Biochemist: The target is the bacterial heat shock protein HspQ: MDETKTKFKIGQIIKHKLFDYTGVIFDIDPVYEGTEEWYEKMAQTKPPKDSPWCHVLVGDDDKTTYVAEKNIEEVLNPKPIKHPMVEYIFEEFDGKEYQLKFKAN

The starting minibinder is: MKKKGIEIILDKNFKEEQERQIPRNIRYAMYFVESGLFDYVKIDVSPNEIKFVLKKNGKVIELNEEEVEKLYKKHKKEFQKLEKYVI

A model of the two together, with the target as the first chain:
Amino acid sequence: MDETKTKFKIGQIIKHKLFDYTGVIFDIDPVYEGTEEWYEKMAQTKPPKDSPWCHVLVGDDDKTTYVAEKNIEEVLNPKPIKHPMVEYIFEEFDGKEYQLKFKAN
Amino acid sequence: MKKKGIEIILDKNFKEEQERQIPRNIRYAMYFVESGLFDYVKIDVSPNEIKFVLKKNGKVIELNEEEVEKLYKKHKKEFQKLEKYVI
Repeated sequence: MDETKTKFKIGQIIKHKLFDYTGVIFDIDPVYEGTEEWYEKMAQTKPPKDSPWCHVLVGDDDKTTYVAEKNIEEVLNPKPIKHPMVEYIFEEFDGKEYQLKFKAN
Repeated sequence: MKKKGIEIILDKNFKEEQERQIPRNIRYAMYFVESGLFDYVKIDVSPNEIKFVLKKNGKVIELNEEEVEKLYKKHKKEFQKLEKYVI
């Protein structure tokens, strides 16, 4: 049963609709989990708080970002994400997306 | 496995339901190290528990998942400053 209402999944490569960056999702909150103060200061487009927000390893960077699902979109011909934590969290890029390394027996 | 002051040790018998918590636990460790709150974080994943070993200037503490969650929430405002803009 799919109880999540998320459009994207962990390991998926995405790009921001408004800014020129890509990344790979490594965690998802079903609703905004940040502080109200930070949202008021930093969420310039005021995306909805009652829909999913994604934690993203930003490509060509050593930082992460926290971005509303409404502000990201699928990358059609994705390339591997260059980030120091990718190889730690994910198996090798398969040409489409990443799979988590951590599998139980 | 060890990366940038973060180490994760997986018991070969860790449980399937623990898989979903591992990325979040790594995210917490990333915040702890990148903020400077700790110099090193080890995540020990075993069938019965997940334990964090956190070190700062030679002092060591051990926390369970619930205690780590409380610590994360206590510092959430500080950790959000480490991220790029929410848009």

Structural biologist: None of these binders has been made or tested, so every structure and binding effect is a prediction.

Biochemist: In the binder's first helix, Arg27 lies against target Phe26 and His55 and forms a salt bridge with Asp27, while Met30 touches target Met85. Is the binder improved by Arg27Trp + Met30Val?

Structural biologist: It appears not; predicted binding worsens greatly, and no reliable pose emerges. Losing both the charge pair and methionine's reach may be responsible, but the edits can't be separated.

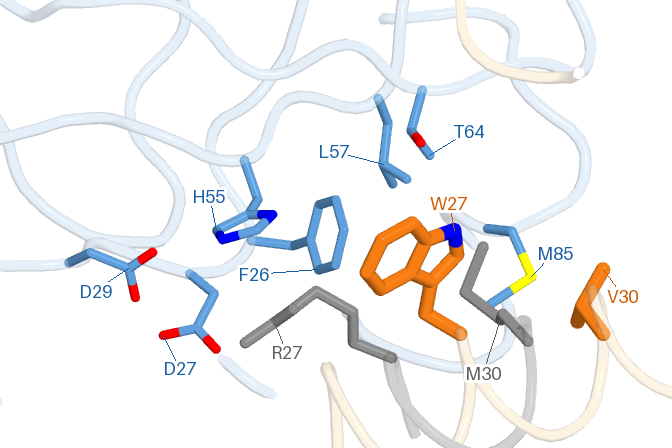
Arg27Trp + Met30Val near target Phe26, Asp27, His55 and Met85, with old side chains gray, new ones orange and target residues blue. Dashes in these pictures mark polar contacts in a single prediction; the description keeps to bonds found in a majority of the models.

Biochemist: The binder's last residue, Ile87, only grazes target residues including His16, Phe19 and Asn71. Would Ile87Ala make it better?

Structural biologist: Probably, yes, so the edit is kept. The pose shifts, and Ala87 nestles against target Trp38, Ala43 and Trp53, its backbone hydrogen-bonding to His16, Met42 and Asn71. A small side chain likely lets the tail settle in. Elsewhere, binder Glu7 gains a salt bridge to target Lys103, and Ile8 pairs with that residue's backbone.

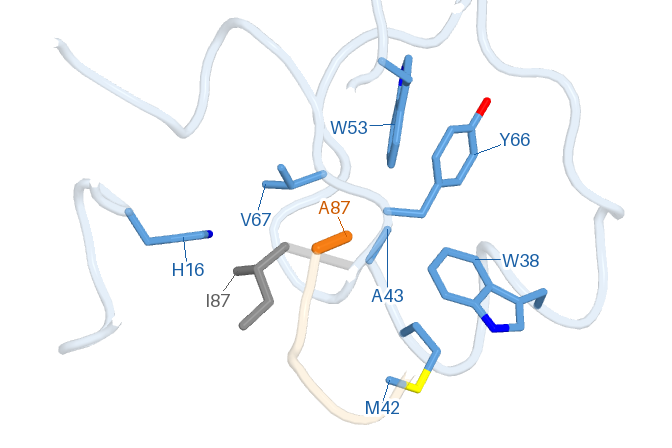
Ile87Ala beside target His16, Trp38, Met42, Ala43 and Trp53.

Biochemist: In the binder's first strand, Leu10 touches target Phe102 and pairs with the backbone of Lys103 and Asn105; binder Asp11 just brushes Asn105. Does Leu10Val + Asp11Leu weaken or strengthen the grip?

Structural biologist: The prediction is that it weakens it. Val10 still meets Phe102, but the backbone pairing disappears and Leu11 finds no steady partner. Either edit may unsettle the strand.

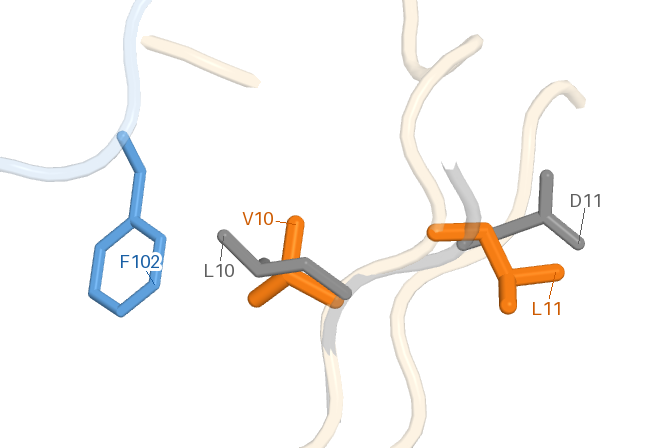
Leu10Val + Asp11Leu near target Phe102, with the old binder laid onto the new pose.

Biochemist: Glu19, in the binder's first helix, has no lasting target contact. Say what Glu19Tyr does to the interaction.

Structural biologist: It is predicted to loosen it greatly. Tyr19 contacts target Leu100, Phe102 and Lys103 and hydrogen-bonds to their backbone, but the binder's strand loses its links to Lys103. The ring may compete with the strand for that segment.

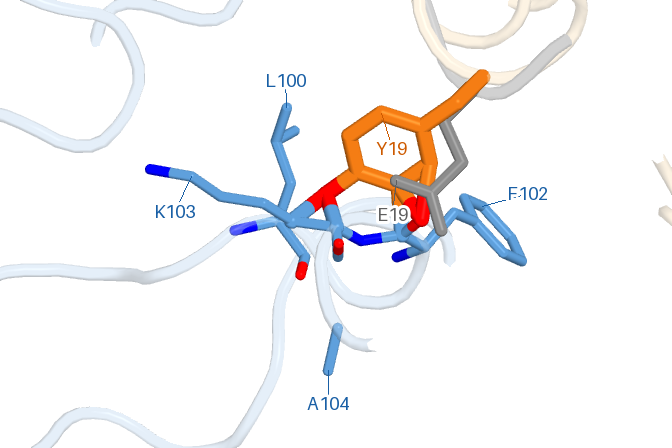
Glu19Tyr by target Leu100, Phe102 and Lys103, with the old binder laid onto the new pose.

Biochemist: Binder Ile6, in the first strand, rests on target Tyr88. How does Ile6Leu stack up against the best design so far?

Structural biologist: Behind it in predicted binding. Leu6 keeps Tyr88 and reaches target Met85, but the pose moves and the Lys103 links break. Isoleucine's branching near the backbone may suit a strand better.

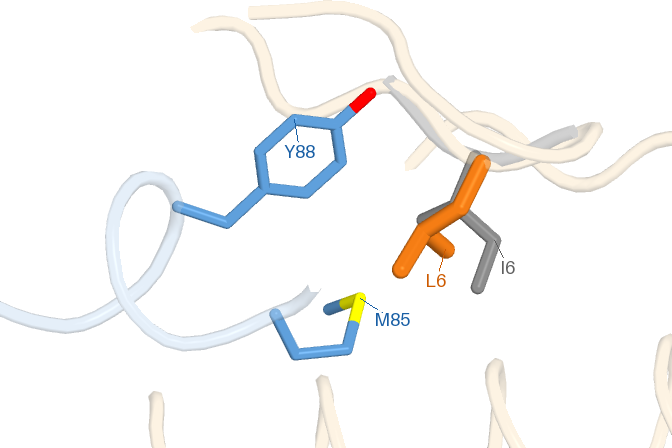
Ile6Leu by target Met85 and Tyr88, with the old binder laid onto the new pose.

Biochemist: Binder Ile26 sits against target Ile89 and Leu100, and Lys81, in the second helix, skims target Lys63. Is the binder improved by Ile26Phe + Lys81Glu?

Structural biologist: It appears not; modelled binding worsens. Phe26 trades Leu100 for target Met85 and Tyr88, and Glu81 pairs with target Lys41. The pose shifts and the Lys103 links go, perhaps because of the larger ring, though neither edit is isolated.

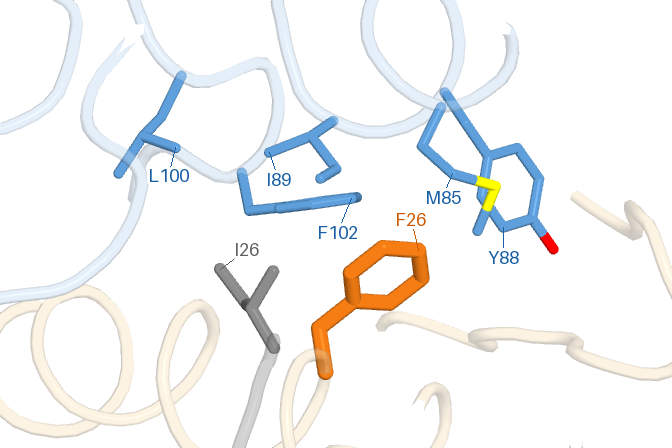
Ile26Phe among target Met85, Tyr88, Ile89 and Leu100.

Biochemist: Gly5, just before the binder's first strand, hardly meets target Tyr88. Would Gly5Leu make the binder better?

Structural biologist: Probably not; it looks worse. Leu5 finds no stable contact, and in the shifted pose the strand lets go of target Tyr88 and its bonds to Lys103. Glycine's flexibility may help position the strand.

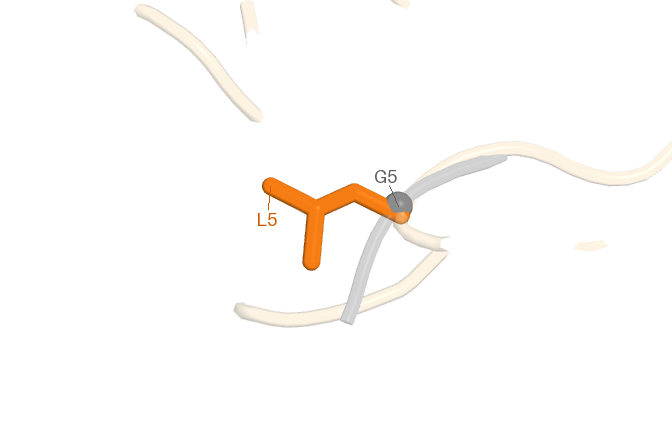
Gly5Leu, with the old binder laid onto the new pose and no target residue close enough to draw.

Biochemist: In the binder's first helix, Arg24 grazes target Asp27 and Val33 touches target Met85. Does Arg24Thr + Val33Leu weaken or strengthen the grip?

Structural biologist: Neither; the predicted grip is essentially unchanged, and the edits aren't kept. Thr24 hydrogen-bonds to Asp27 and Leu33 adds target Tyr88, with no evident net benefit.

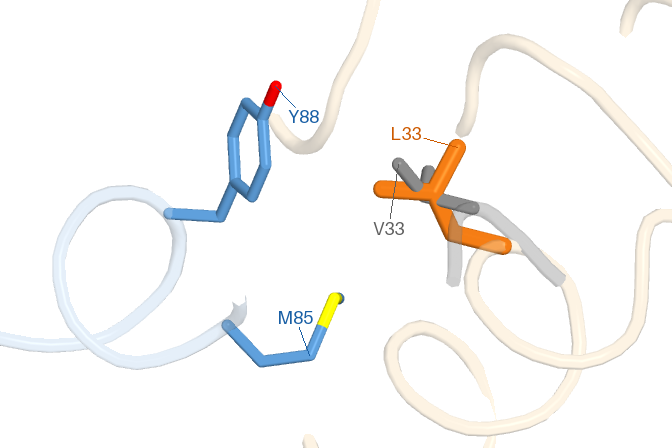
Val33Leu next to target Met85 and Tyr88.

Biochemist: Binder Ile22 leans on target Phe102, while Glu83, in the tail, lightly touches target Trp38, Met42 and Thr64. Say what Ile22Met + Glu83Arg does to the interaction.

Structural biologist: It loosens the modelled interaction. Met22 keeps Phe102, and Arg83 lies along target Trp38, Thr65 and Tyr66. But the binder moves and again loses the Lys103 links, which may outweigh those gains; either edit could be responsible.

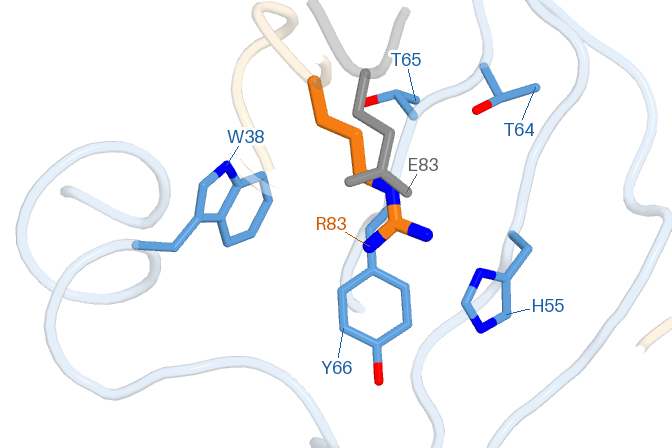
Glu83Arg near target Trp38, Thr65 and Tyr66.

Biochemist: Binder Met30 now fits against target Phe26, Leu57 and Met85. How does Met30Tyr compare with the best design so far?

Structural biologist: It is predicted to fall behind. Tyr30 hydrogen-bonds to the backbone of target Thr64 and keeps Met85, but leaves Phe26 and Leu57 as the pose shifts. This greasy patch seems to prefer a long, flexible side chain.

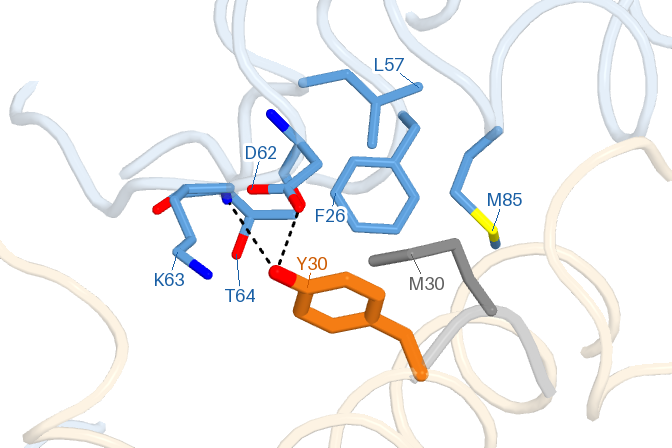
Met30Tyr among target Phe26, Leu57, Thr64 and Met85.

Biochemist: Glu34, in the binder's first helix, touches target Met85, and Gln80, in the second, brushes target Trp38. Is the binder improved by Glu34Met + Gln80Glu?

Structural biologist: It appears so in the prediction, and both edits carry forward. Met34 contacts target Thr64 as well as Met85, and Glu80 settles against Trp38. Replacing a charge beside nonpolar Met85 plausibly helps, but the credit belongs to the pair.

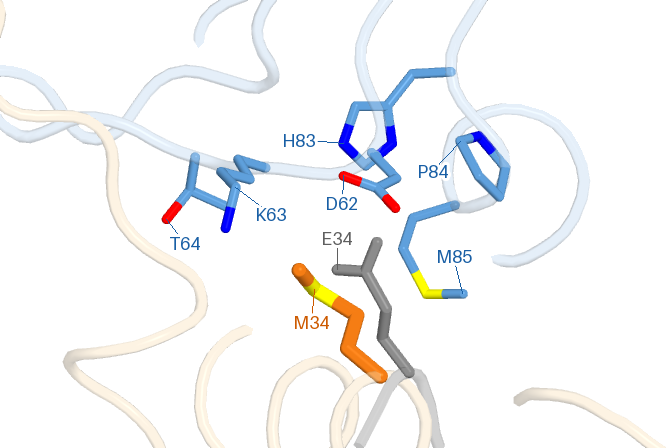
Glu34Met beside target Thr64 and Met85.

Biochemist: Binder Glu19 still has no steady partner. Would Glu19Lys make the binder better?

Structural biologist: Probably not; it looks unchanged, so glutamate stays. Lys19 makes no lasting contact either. Charge seems unimportant here, provided the side chain leaves the strand undisturbed.

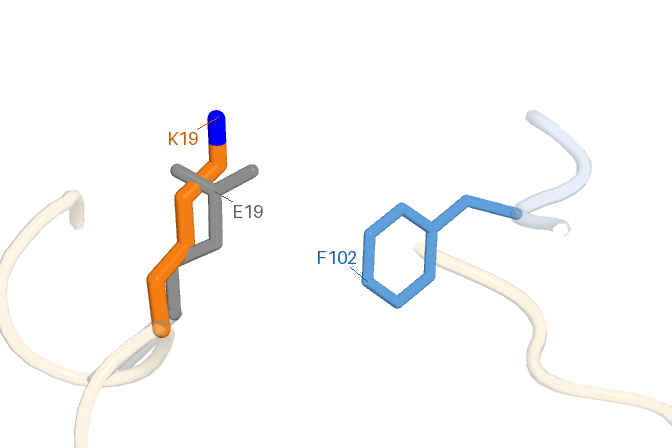
Glu19Lys near target Phe102.

Biochemist: Tyr31, in the binder's first helix, hydrogen-bonds to target Thr64. Does Tyr31Leu weaken or strengthen the grip?

Structural biologist: It weakens the computed grip. Leu31 has no steady target contact, presumably because it lacks tyrosine's length and hydroxyl.

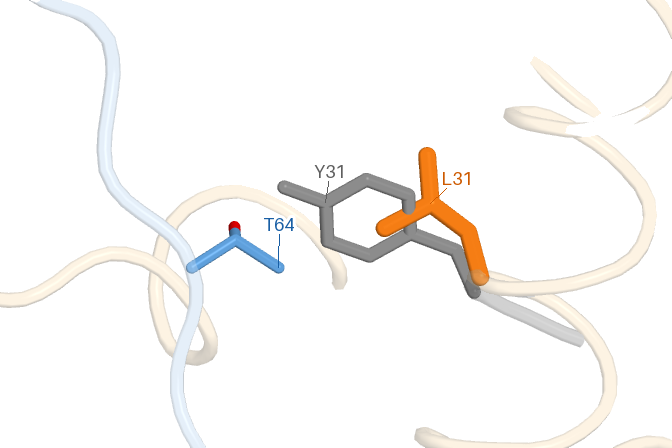
Tyr31Leu near target Thr64.

Biochemist: Binder Arg27 retains target Phe26, His55 and Asp27, and Tyr85 in the tail touches target Lys41 and Met42. Say what Arg27His + Tyr85Met does to the interaction.

Structural biologist: Nothing notable; the predicted interaction holds, and the edits aren't kept. His27 meets the same residues, hydrogen-bonding to Asp27, and Met85 keeps tyrosine's partners. Binder Arg24 gains a salt bridge to Asp27, which may compensate for the one lost.

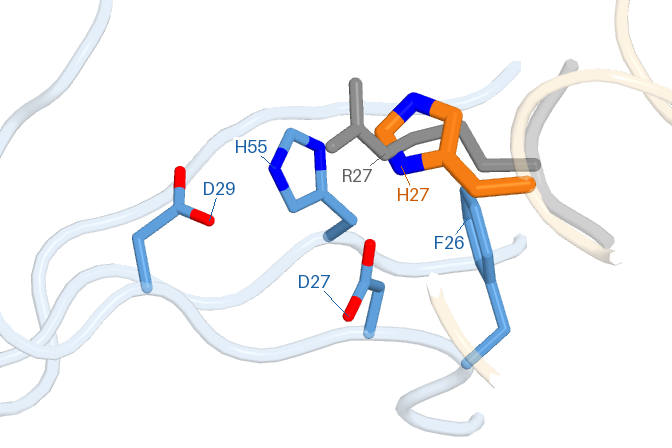
Arg27His by target Phe26, Asp27 and His55.

Biochemist: Binder Pro23 touches target Ile10 and Asp27, while Ala87 sits against target Trp38 and Ala43 and hydrogen-bonds to Asn71. How does Pro23Ile + Ala87Ile stack up against the best design so far?

Structural biologist: Behind it, according to the prediction. Ile23 keeps proline's partners, but Ile87 loses Trp38 and Asn71, though it meets target His16 and Met42. That fits the earlier preference for alanine, although Pro23Ile may contribute.

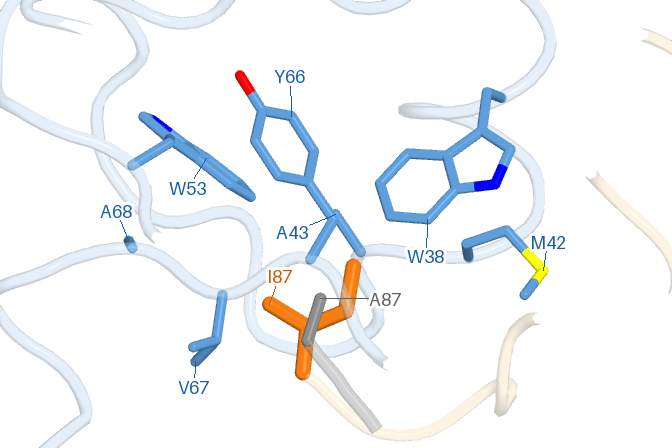
Ala87Ile among target Trp38, Met42, Ala43 and Trp53.

Biochemist: Binder Ile9 lies against target Lys103 and Asn105. Is the binder improved by Ile9Val?

Structural biologist: It appears not; predicted binding hardly changes, so isoleucine stays. Val9 keeps Asn105, and binder Glu7 takes up the packing on Lys103. Both branched residues probably suit the strand.

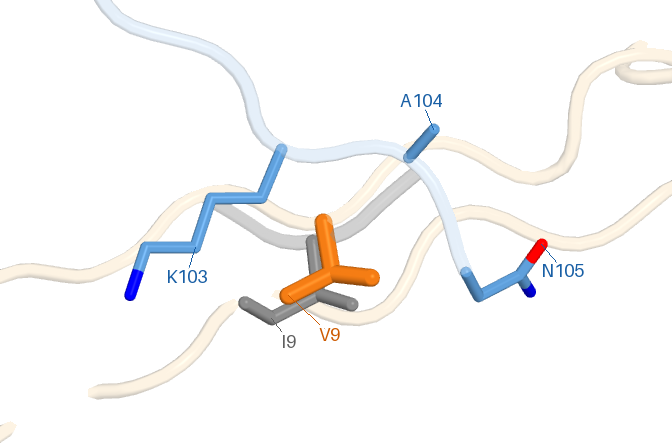
Ile9Val alongside target Lys103 and Asn105.

Biochemist: Leu82, ending the binder's second helix, makes a backbone hydrogen bond with target Thr64. Would Leu82Asp make the binder better?

Structural biologist: Probably not; it looks worse. Asp82 touches target Lys63 but loses that bond, and binder Glu83 turns from target Trp38 toward Lys41. Leucine may help hold the start of the tail in place.

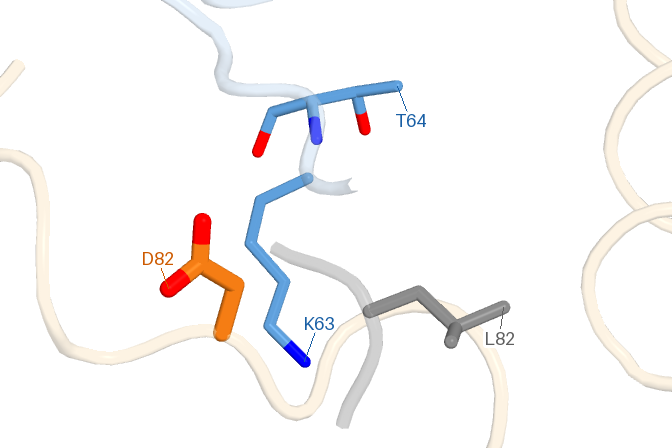
Leu82Asp near target Lys63 and Thr64, with the old binder laid onto the new pose.

Biochemist: Val86, in the binder's tail, touches target Phe19, Tyr21 and Thr65, with a backbone hydrogen bond to Tyr21. Does Val86Pro weaken or strengthen the grip?

Structural biologist: It is predicted to strengthen it, and the edit is kept. Pro86 retains Phe19 and the bond to Tyr21, and binder Arg27 gains a salt bridge to target Asp29. The local contacts don't explain the gain; proline may stiffen the tail in a useful shape.

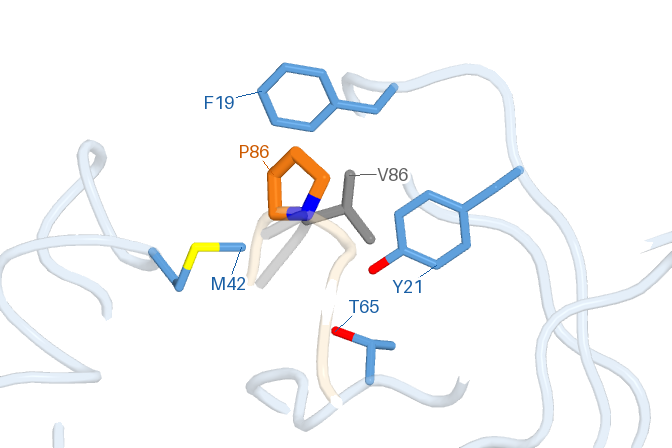
Val86Pro among target Phe19, Tyr21 and Thr65.

Biochemist: Which design is best overall?

Structural biologist: The one with Glu34Met + Gln80Glu + Val86Pro + Ile87Ala, predicted to bind far better than the start, with a confidently modelled interface: MKKKGIEIILDKNFKEEQERQIPRNIRYAMYFVMSGLFDYVKIDVSPNEIKFVLKKNGKVIELNEEEVEKLYKKHKKEFEKLEKYPA

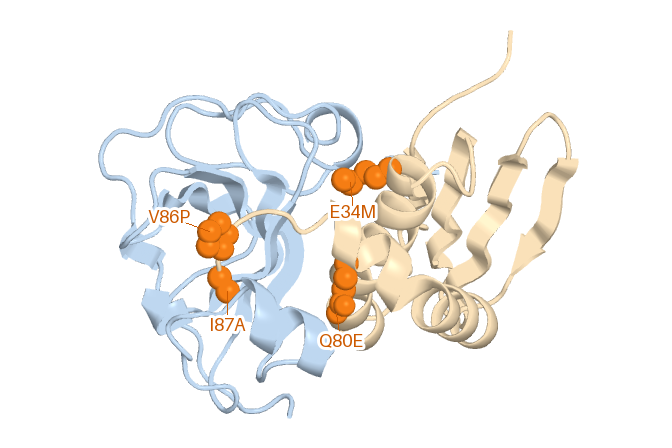
The final complex, with the target pale blue, the binder pale orange and side chains that differ from the start as orange spheres.

Biochemist: What does this target want from a binder?

Structural biologist: The predictions favor a strand, binder residues 6 to 10, that pairs with the backbone of target Lys103, with Glu7 meeting its charge and nonpolar side chains covering target Tyr88 and Phe102.

In the first helix, they favor aliphatic residues at binder positions 22 and 26 against target Phe102, Ile89 and Leu100, and methionines at 30 and 34 around target Met85. Position 27 suits a hydrogen-bond donor facing target Asp27, and 31 a tyrosine reaching Thr64. Further on, they favor Glu80 against target Trp38, leucine at 82, and a tail ending in rigid proline and small alanine.

They disfavor aromatic rings at binder positions 19 and 30, leucine at 5 or 6, and bulk at 87. Above all, avoid new contacts that cost the strand its hold on target Lys103, a loss shared by many variants predicted to bind more weakly.